Researcher: A histidine sits on a helix of the target, amid glutamines, prolines and a methionine, facing a helical minibinder. The target is a stress responsive A/B barrel domain from Eubacteriales.

Target sequence: MIRHISIFFIKEEMKSKLPELLETLKTCTENVNVTSYMTGTDCMPRPAEKVPGLPEFGDMVQVIDFVDRKEAEQYPTHPAHQKLMQEIGYAVDKVVAIDVEG

Starting binder: SEEYVEAAREVAETFNEVFPEWTIRVDEDGRFLLLEASSSSRAAYVLDFHLGKLAHKYGMPEEIAEFMREVGERLN

Structure prediction before any mutation:
């Protein structure tokens, strides 16, 4: 199993669209062989601006548990990922991600 | 359009600088060509992210999806 965690930082002018962006994020594993899928948005009060010495806080997260390494390696070119990038990429400032073997 | 072709070429040029084991080009008609690639899921993620933005901005979802399918077949 490979756990893929992506944290999306949404452009300030697009944050009012977070509910729509999250809804799109919920469907990005169509025809992908996963054991678990979780999404969510940041739920804690955060500083309005970046503060030196504090962590950067993202706006929404996906956690994908791929059945194996092969599924994880193929995901970036999978049609489900392509659809996601085409539908939400315009609203995203940056993404930070990690893949963890479990 | 000329704006799309110029934007597409900028994406390709930047991508090739960040991932020197890869070479992608954009022809006169704005079509992406995959000339060199190495197995790298990180490069594929970065490529699909930037091409997704490009497809959205200029309304080119099918052409970009076809190129990304070619990339996937080359890597797998």

Modeller: That is the target's H81. The binder's second helix lies across it and its neighbours, with the third helix alongside. Every structure and outcome here comes from computation, and none from a binding measurement. Each mutant is compared with the template, the best binder so far.

Researcher: Take D48→L + H56→T + P61→L. The binder's D48 hydrogen-bonds to the target's H81 and Q82 backbone and touches M85. H56 bonds to the target's Q86 backbone and leans on Y90, while the backbone of P61 bonds to Q86. How does predicted affinity change?

Modeller: It falls sharply, with no reliable placement for the binder. Leucine cannot make the aspartate's hydrogen bonds, and threonine has less reach than histidine, but the blame can't be divided among the mutations.

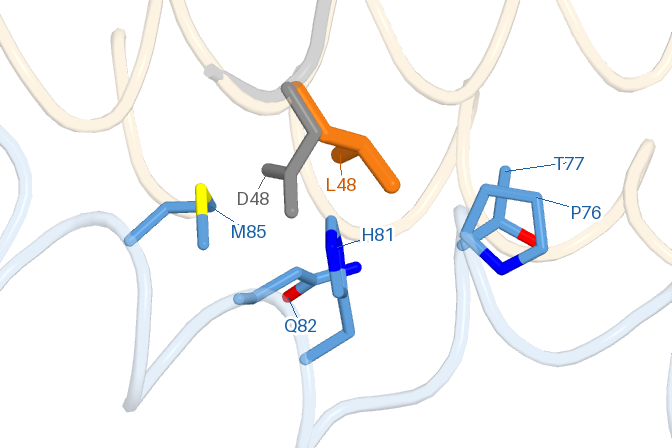
D48→L laid onto the template's pose near target H81, Q82 and M85, with the old side chain gray, the new one orange and target residues blue. Each close-up shows one of several predicted models, with close polar atoms joined by dashes; the description keeps to bonds found in a majority of the models.

Researcher: M68, on the binder's third helix, rests against the target's Q82. Will M68→L engage the target more strongly?

Modeller: No, far less strongly in the prediction, and the pose becomes uncertain. Leucine is similarly hydrophobic but shorter and branched, so it may not fit where a flexible methionine does.

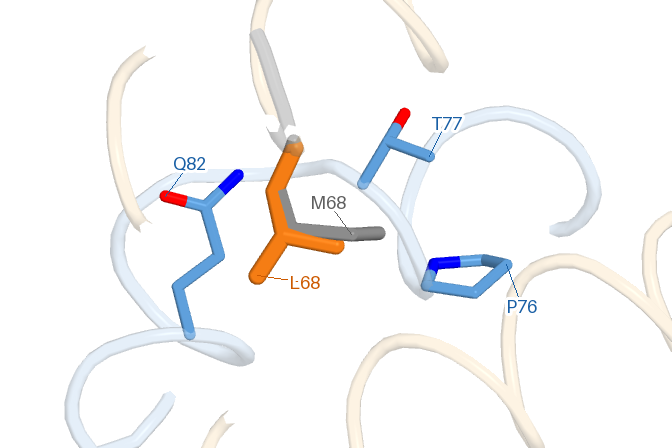
M68→L overlaid on the template's pose near target P76, T77 and Q82.

Researcher: Does M68→S, at that same contact with Q82, improve binding?

Modeller: No, predicted binding is much worse, again without a dependable pose. Since neither a branched nor a small polar residue substitutes, methionine's long, pliable chain seems to matter.

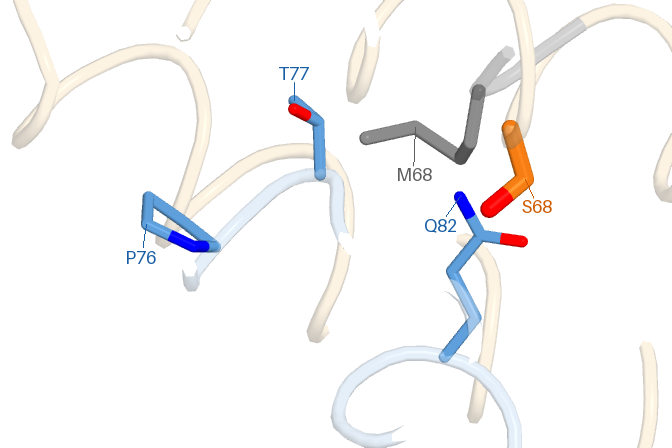
M68→S overlaid on the template's pose near target P76, T77 and Q82.

Researcher: P61, early in the binder's third helix, bonds to the target's Q86 through its backbone. Is P61→A favourable?

Modeller: Yes, it is predicted to be favourable, and this mutant becomes the template. Alanine keeps the same bond, so the contacts don't explain the gain. Losing the proline ring may let the backbone settle more comfortably.

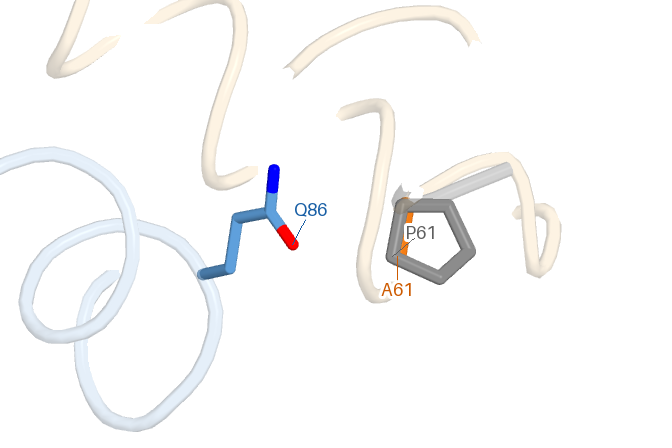
P61→A beside target Q86.

Researcher: Is H56→L likely to hurt? That histidine, on the binder's second helix, bonds to the target's Q86 backbone and touches Y90.

Modeller: Yes, the prediction suffers badly and the binder's position is unresolved. Leucine could offer Y90 a nonpolar surface, but its side chain cannot hydrogen-bond, which probably costs an anchor.

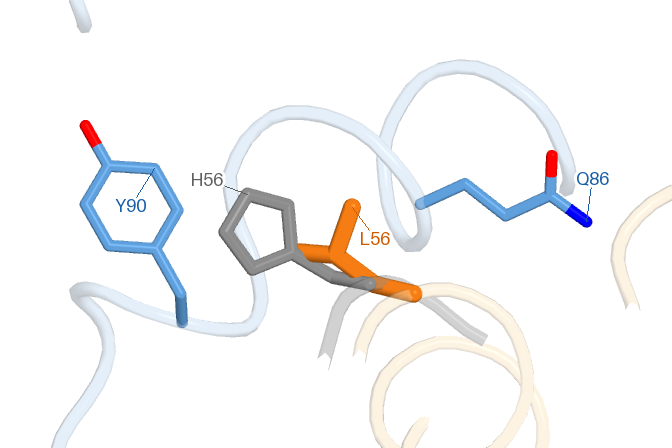
H56→L near target Q86 and Y90.

Researcher: Consider Y45→D + D48→L + R69→E. The binder's Y45 nestles among the target's H4, Y75, P76 and H81, D48 bonds to H81 and Q82, and R69 just grazes Q82. What happens to predicted affinity?

Modeller: It drops steeply, and no trustworthy complex emerges. A small charged residue replaces a well-surrounded ring while the polar link to H81 disappears. Either could be costly, and R69→E can't be judged in that company.

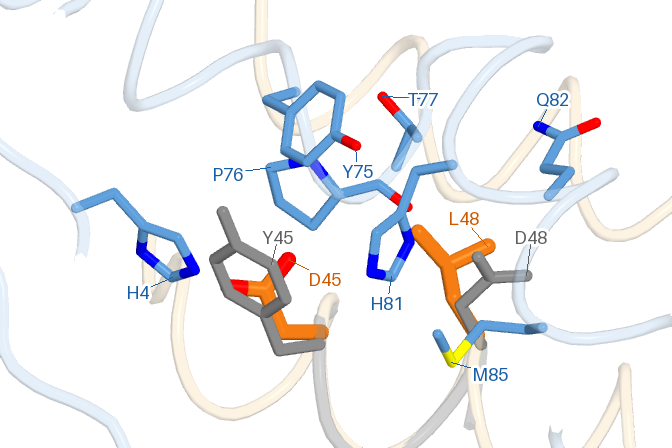
Y45→D + D48→L laid onto the template's pose near target H4, Y75, P76, H81 and Q82.

Researcher: The template's A61 meets the target's Q86 through a backbone bond. Will A61→F give a stronger hold?

Modeller: No, the modelled hold is weaker, so alanine stays. Phenylalanine keeps the bond and adds contact with Q86, yet that doesn't pay. A bulky ring may be awkward to accommodate beside this polar residue.

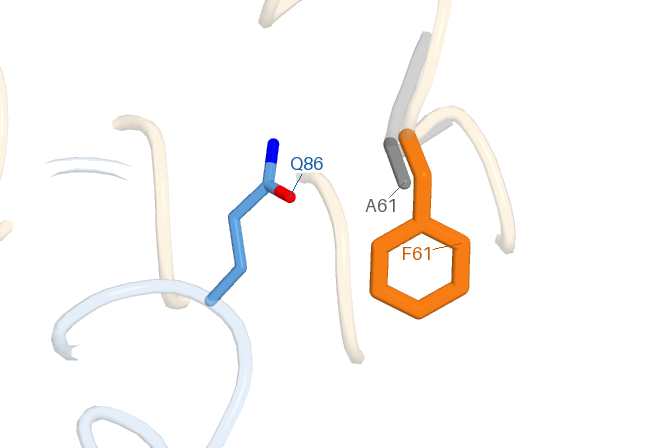
A61→F beside target Q86.

Researcher: K53, on the binder's second helix, lies against the target's G89 and, in this template, bonds to the V92 backbone. Does K53→W bind better?

Modeller: No, much worse by the prediction, with no settled pose. A slender lysine can run along the target's backbone and offer an amine at its tip. Rigid, broad tryptophan probably can't follow that path.

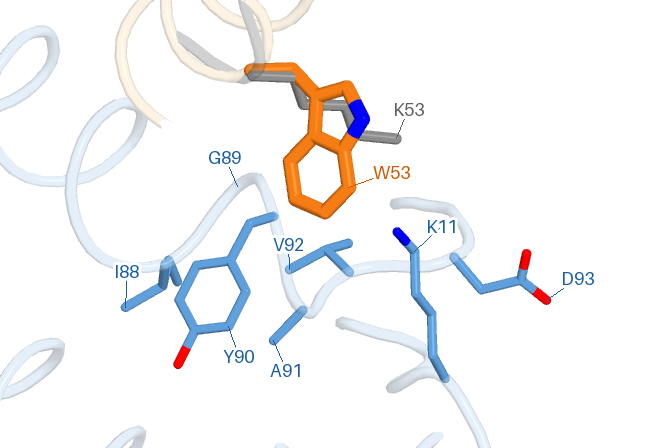
K53→W overlaid on the template's pose near target G89, Y90 and V92.

Researcher: Y45→F removes just the hydroxyl from the binder's ring among target H4, Y75, P76 and H81. Is that favourable?

Modeller: No, it is computed to be strongly unfavourable, and the docking becomes unreliable. The hydroxyl appears important, perhaps suiting the nearby histidines. The tyrosine shows no hydrogen bond to the target, though, so its contacts don't explain so large a loss.

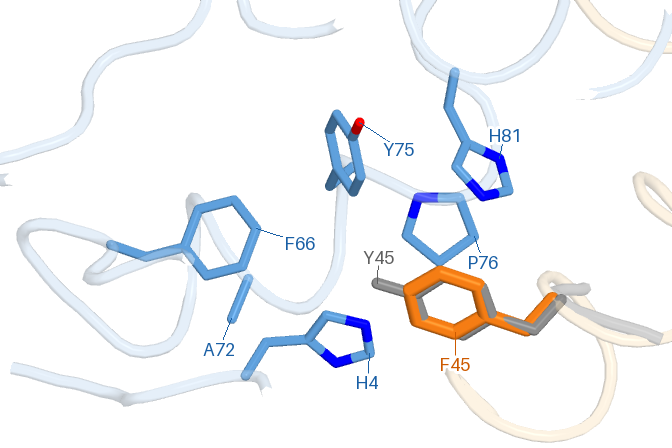
Y45→F near target H4, Y75, P76 and H81.

Researcher: G52, in the binder's second helix, only brushes the target's M85 and Q86. Would G52→A harm the interaction?

Modeller: Yes, severely in the model, which no longer places the binder with confidence. Alanine usually stabilises a helix, but here the two helices probably approach too closely to admit even a methyl group.

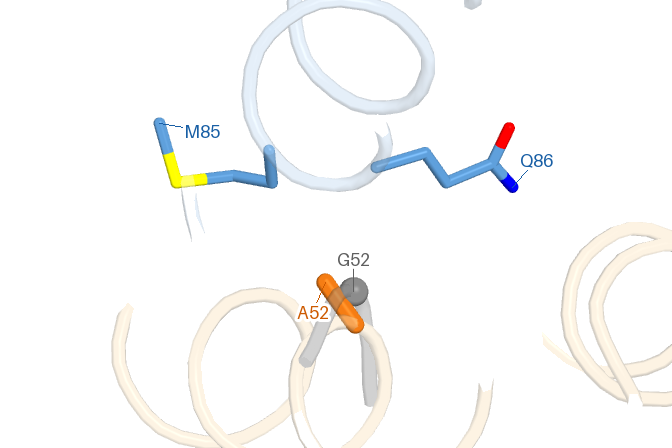
G52→A near target M85 and Q86.

Researcher: Back to the binder's Y45 and its neighbours on the target, H4, Y75, P76 and H81. How does Y45→H shift predicted affinity?

Modeller: It falls a long way, leaving the pose in doubt. Histidine is aromatic and polar, but shorter. Together with the phenylalanine result, this suggests the site wants tyrosine's full length as well as its polar tip.

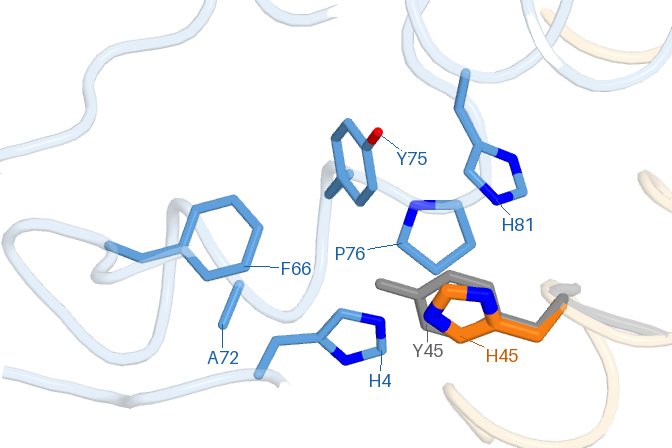
Y45→H near target H4, Y75, P76 and H81.

Researcher: The binder's D48 bonds to the target's H81 and Q82 backbone and presses against both residues and M85. Will D48→S engage more strongly?

Modeller: Yes, more strongly in the prediction, and it joins A61 in the template. Serine hydrogen-bonds to H81 and Q82, and the binder's M68 now also reaches the target's T77. A smaller, neutral side chain may keep the polar link without the cost of burying a charge.

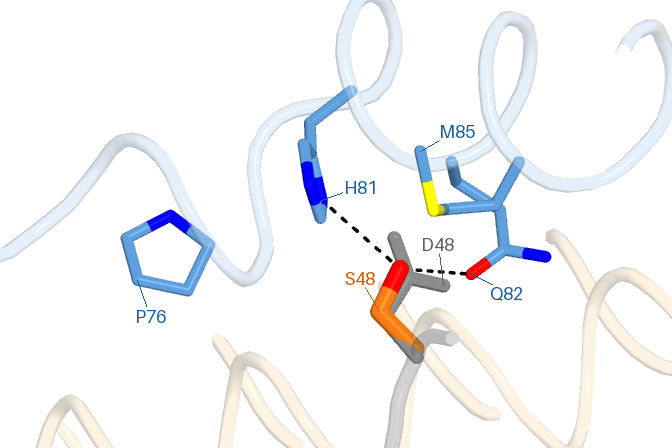
D48→S near target H81, Q82 and M85.

Researcher: V71, on the binder's third helix, makes only glancing contact with the target's T77. Does V71→L improve binding?

Modeller: No, expected binding is far worse, and no convincing pose remains. Such a faint contact hardly explains it. The longer side chain might crowd the target or disturb the binder's own packing.

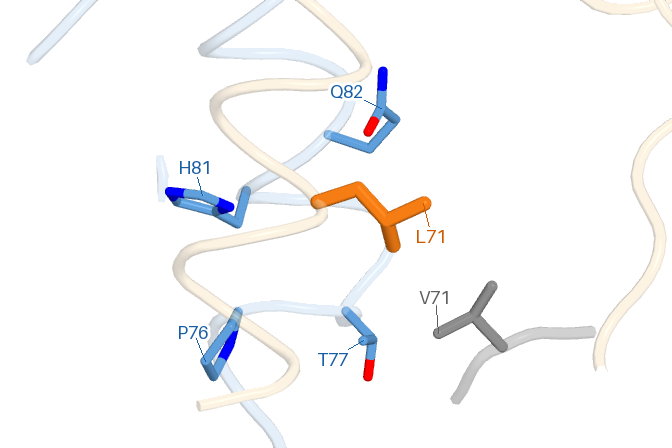
V71→L laid onto the template's pose near target P76, T77, H81 and Q82.

Researcher: The template's S48 bonds to the target's H81 and Q82. Is S48→T a favourable change?

Modeller: No, it is predicted to be very unfavourable, and the placement is uncertain. Threonine retains a hydroxyl, so its extra methyl is the suspect. Serine and aspartate both lack that branch next to the backbone, which may crowd the site or turn the hydroxyl away.

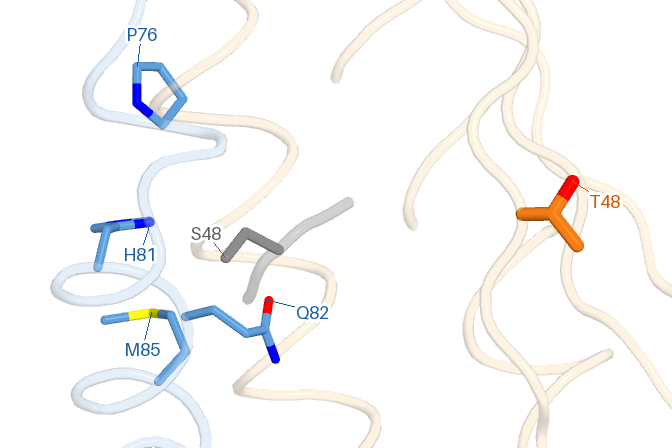
S48→T overlaid on the template's pose near target H81, Q82 and M85.

Researcher: In the binder, S41 skims the target's P76, A55 rests on Q86, and A61 has its backbone bond to Q86. Is S41→A + A55→V + A61→I likely to hurt?

Modeller: Yes, the predicted interaction weakens, so the template stands. A41 still skims P76, V55 still meets Q86, and the binder's F49 gains contact with the target's G89. But I61 has no lasting contact with the target. The lost bond is a plausible cause, though this mutant doesn't isolate it.

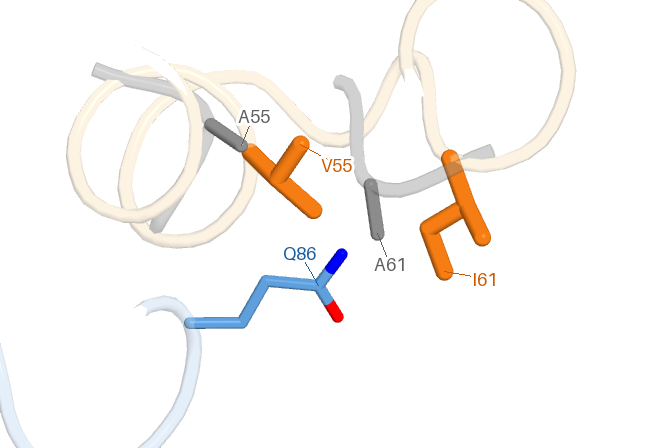
A55→V + A61→I beside target Q86.

Researcher: Now S48→L + G52→I + A61→P. The binder's S48 bonds to the target's H81 and Q82, G52 lightly meets Q82, M85 and Q86, and A61 bonds to Q86. Where does predicted affinity go?

Modeller: Far down, with no credible pose. This removes a hydrogen-bonding group, adds bulk where even alanine fares badly, and restores the less favoured proline. All could contribute.

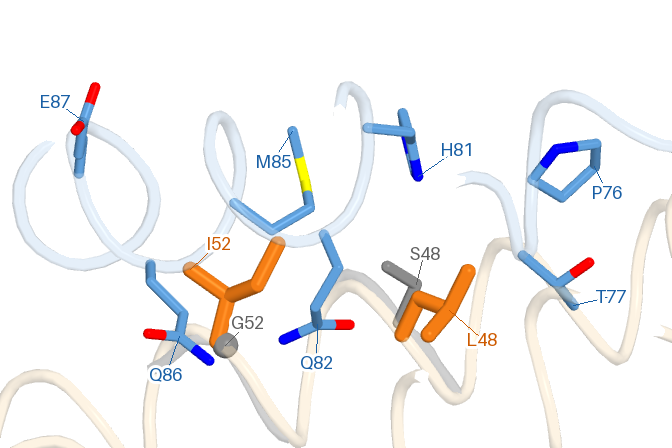
S48→L + G52→I laid onto the template's pose near target H81, Q82, M85 and Q86.

Researcher: The binder's K53 still lies along the target's G89. Will K53→N strengthen the engagement?

Modeller: No, the computed engagement is much weaker and the binder's position is unclear. Asparagine is polar but short and uncharged. With tryptophan also faring poorly, the position seems to need lysine's flexible reach, its charge, or both.

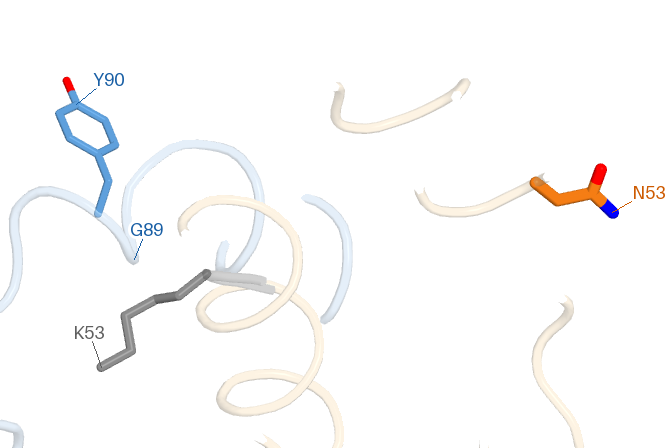
K53→N near target G89 and Y90.

Researcher: The binder's S41 grazes the target's P76, F49 covers M85 and V92, and H56 bonds to the Q86 backbone while touching Y90. Does S41→G + F49→Q + H56→Y bind better?

Modeller: No, predicted binding is far worse. G41 still grazes P76. Q49 keeps M85 but loses V92, and Y56 keeps Y90 but loses the bond to Q86. Less hydrophobic cover and a missing anchor probably both count, though their shares are unknown.

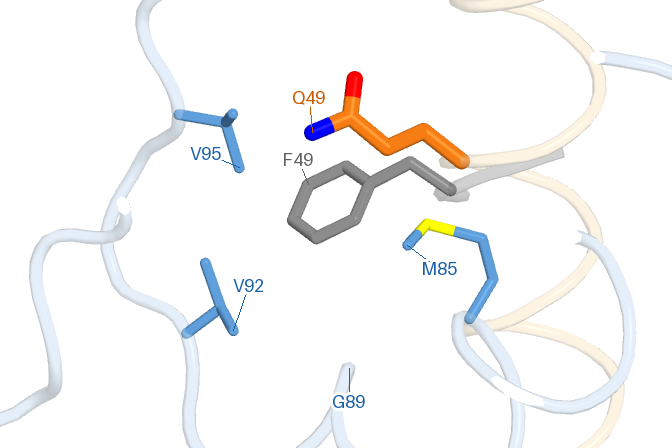
F49→Q near target M85, G89, V92 and V95.

Researcher: Neither M60, in a binder loop, nor R69, on the third helix, keeps regular contact with the target, and the binder's L75 only brushes target T77. Is M60→K + R69→E + L75→V favourable?

Modeller: Yes, the prediction is favourable, and this becomes the template. E69 now lies against the target's P79, and the binder's N76 gains a hydrogen bond to T77. K60 makes no regular contact, and V75 still only brushes T77. The third helix may sit more snugly, but no single mutation can take the credit.

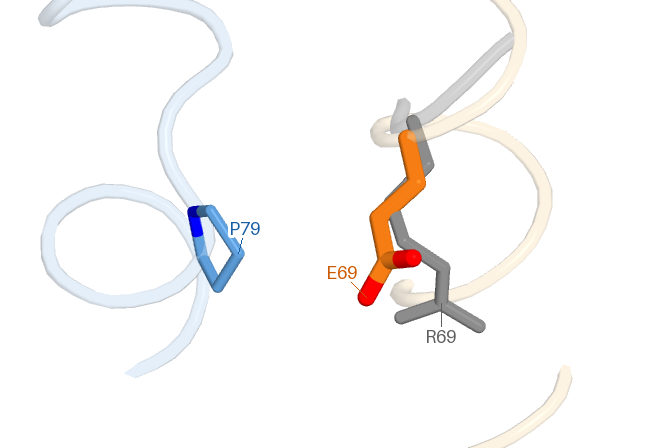
R69→E beside target P79.

Researcher: Which design is best overall?

Modeller: That one, carrying D48→S + M60→K + P61→A + R69→E + L75→V. It is predicted to bind far better than the starting binder, and its modelled interface is confident.

Final binder: SEEYVEAAREVAETFNEVFPEWTIRVDEDGRFLLLEASSSSRAAYVLSFHLGKLAHKYGKAEEIAEFMEEVGERVN

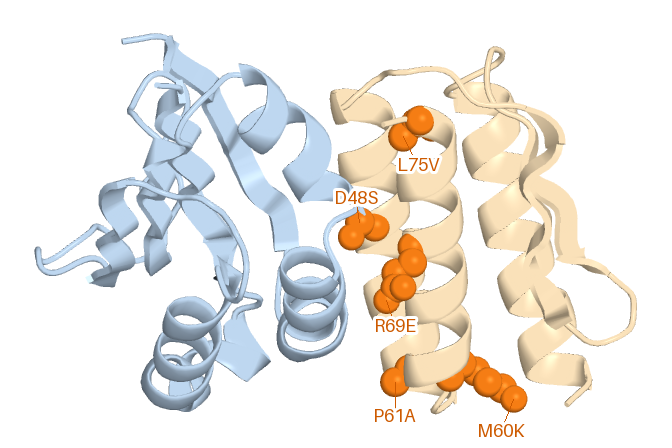
The final complex, with the target pale blue, the binder pale orange and side chains that differ from the start as orange spheres.

Researcher: So what does this target want from a binder?

Modeller: On the second helix, the predictions favour tyrosine at binder position 45, among the target's H4, Y75, P76 and H81, and a small, neutral serine at 48 bonding to H81. They favour glycine at 52, lysine at 53 along the target's G89, and histidine at 56 linking the Q86 backbone and Y90. Phenylalanine at 49 covers the target's M85 and V92, while alanines at 44 and 55 meet P76 and Q86, though none of these is examined alone.

At the third helix, they favour alanine at 61 with its backbone bonded to the target's Q86, methionine at 68 against T77 and Q82, and valine at 71. The binder's E69 and N76 extend the contact to target P79, Q74 and T77, with E69 supported only as part of a group.

The predictions argue against added bulk at 52, 61 or 71, branching at 48 or 68, and giving up the hydrogen bonds to the target's H81 and Q86. Even conservative swaps, such as tyrosine to phenylalanine or serine to threonine, can be very costly in the model.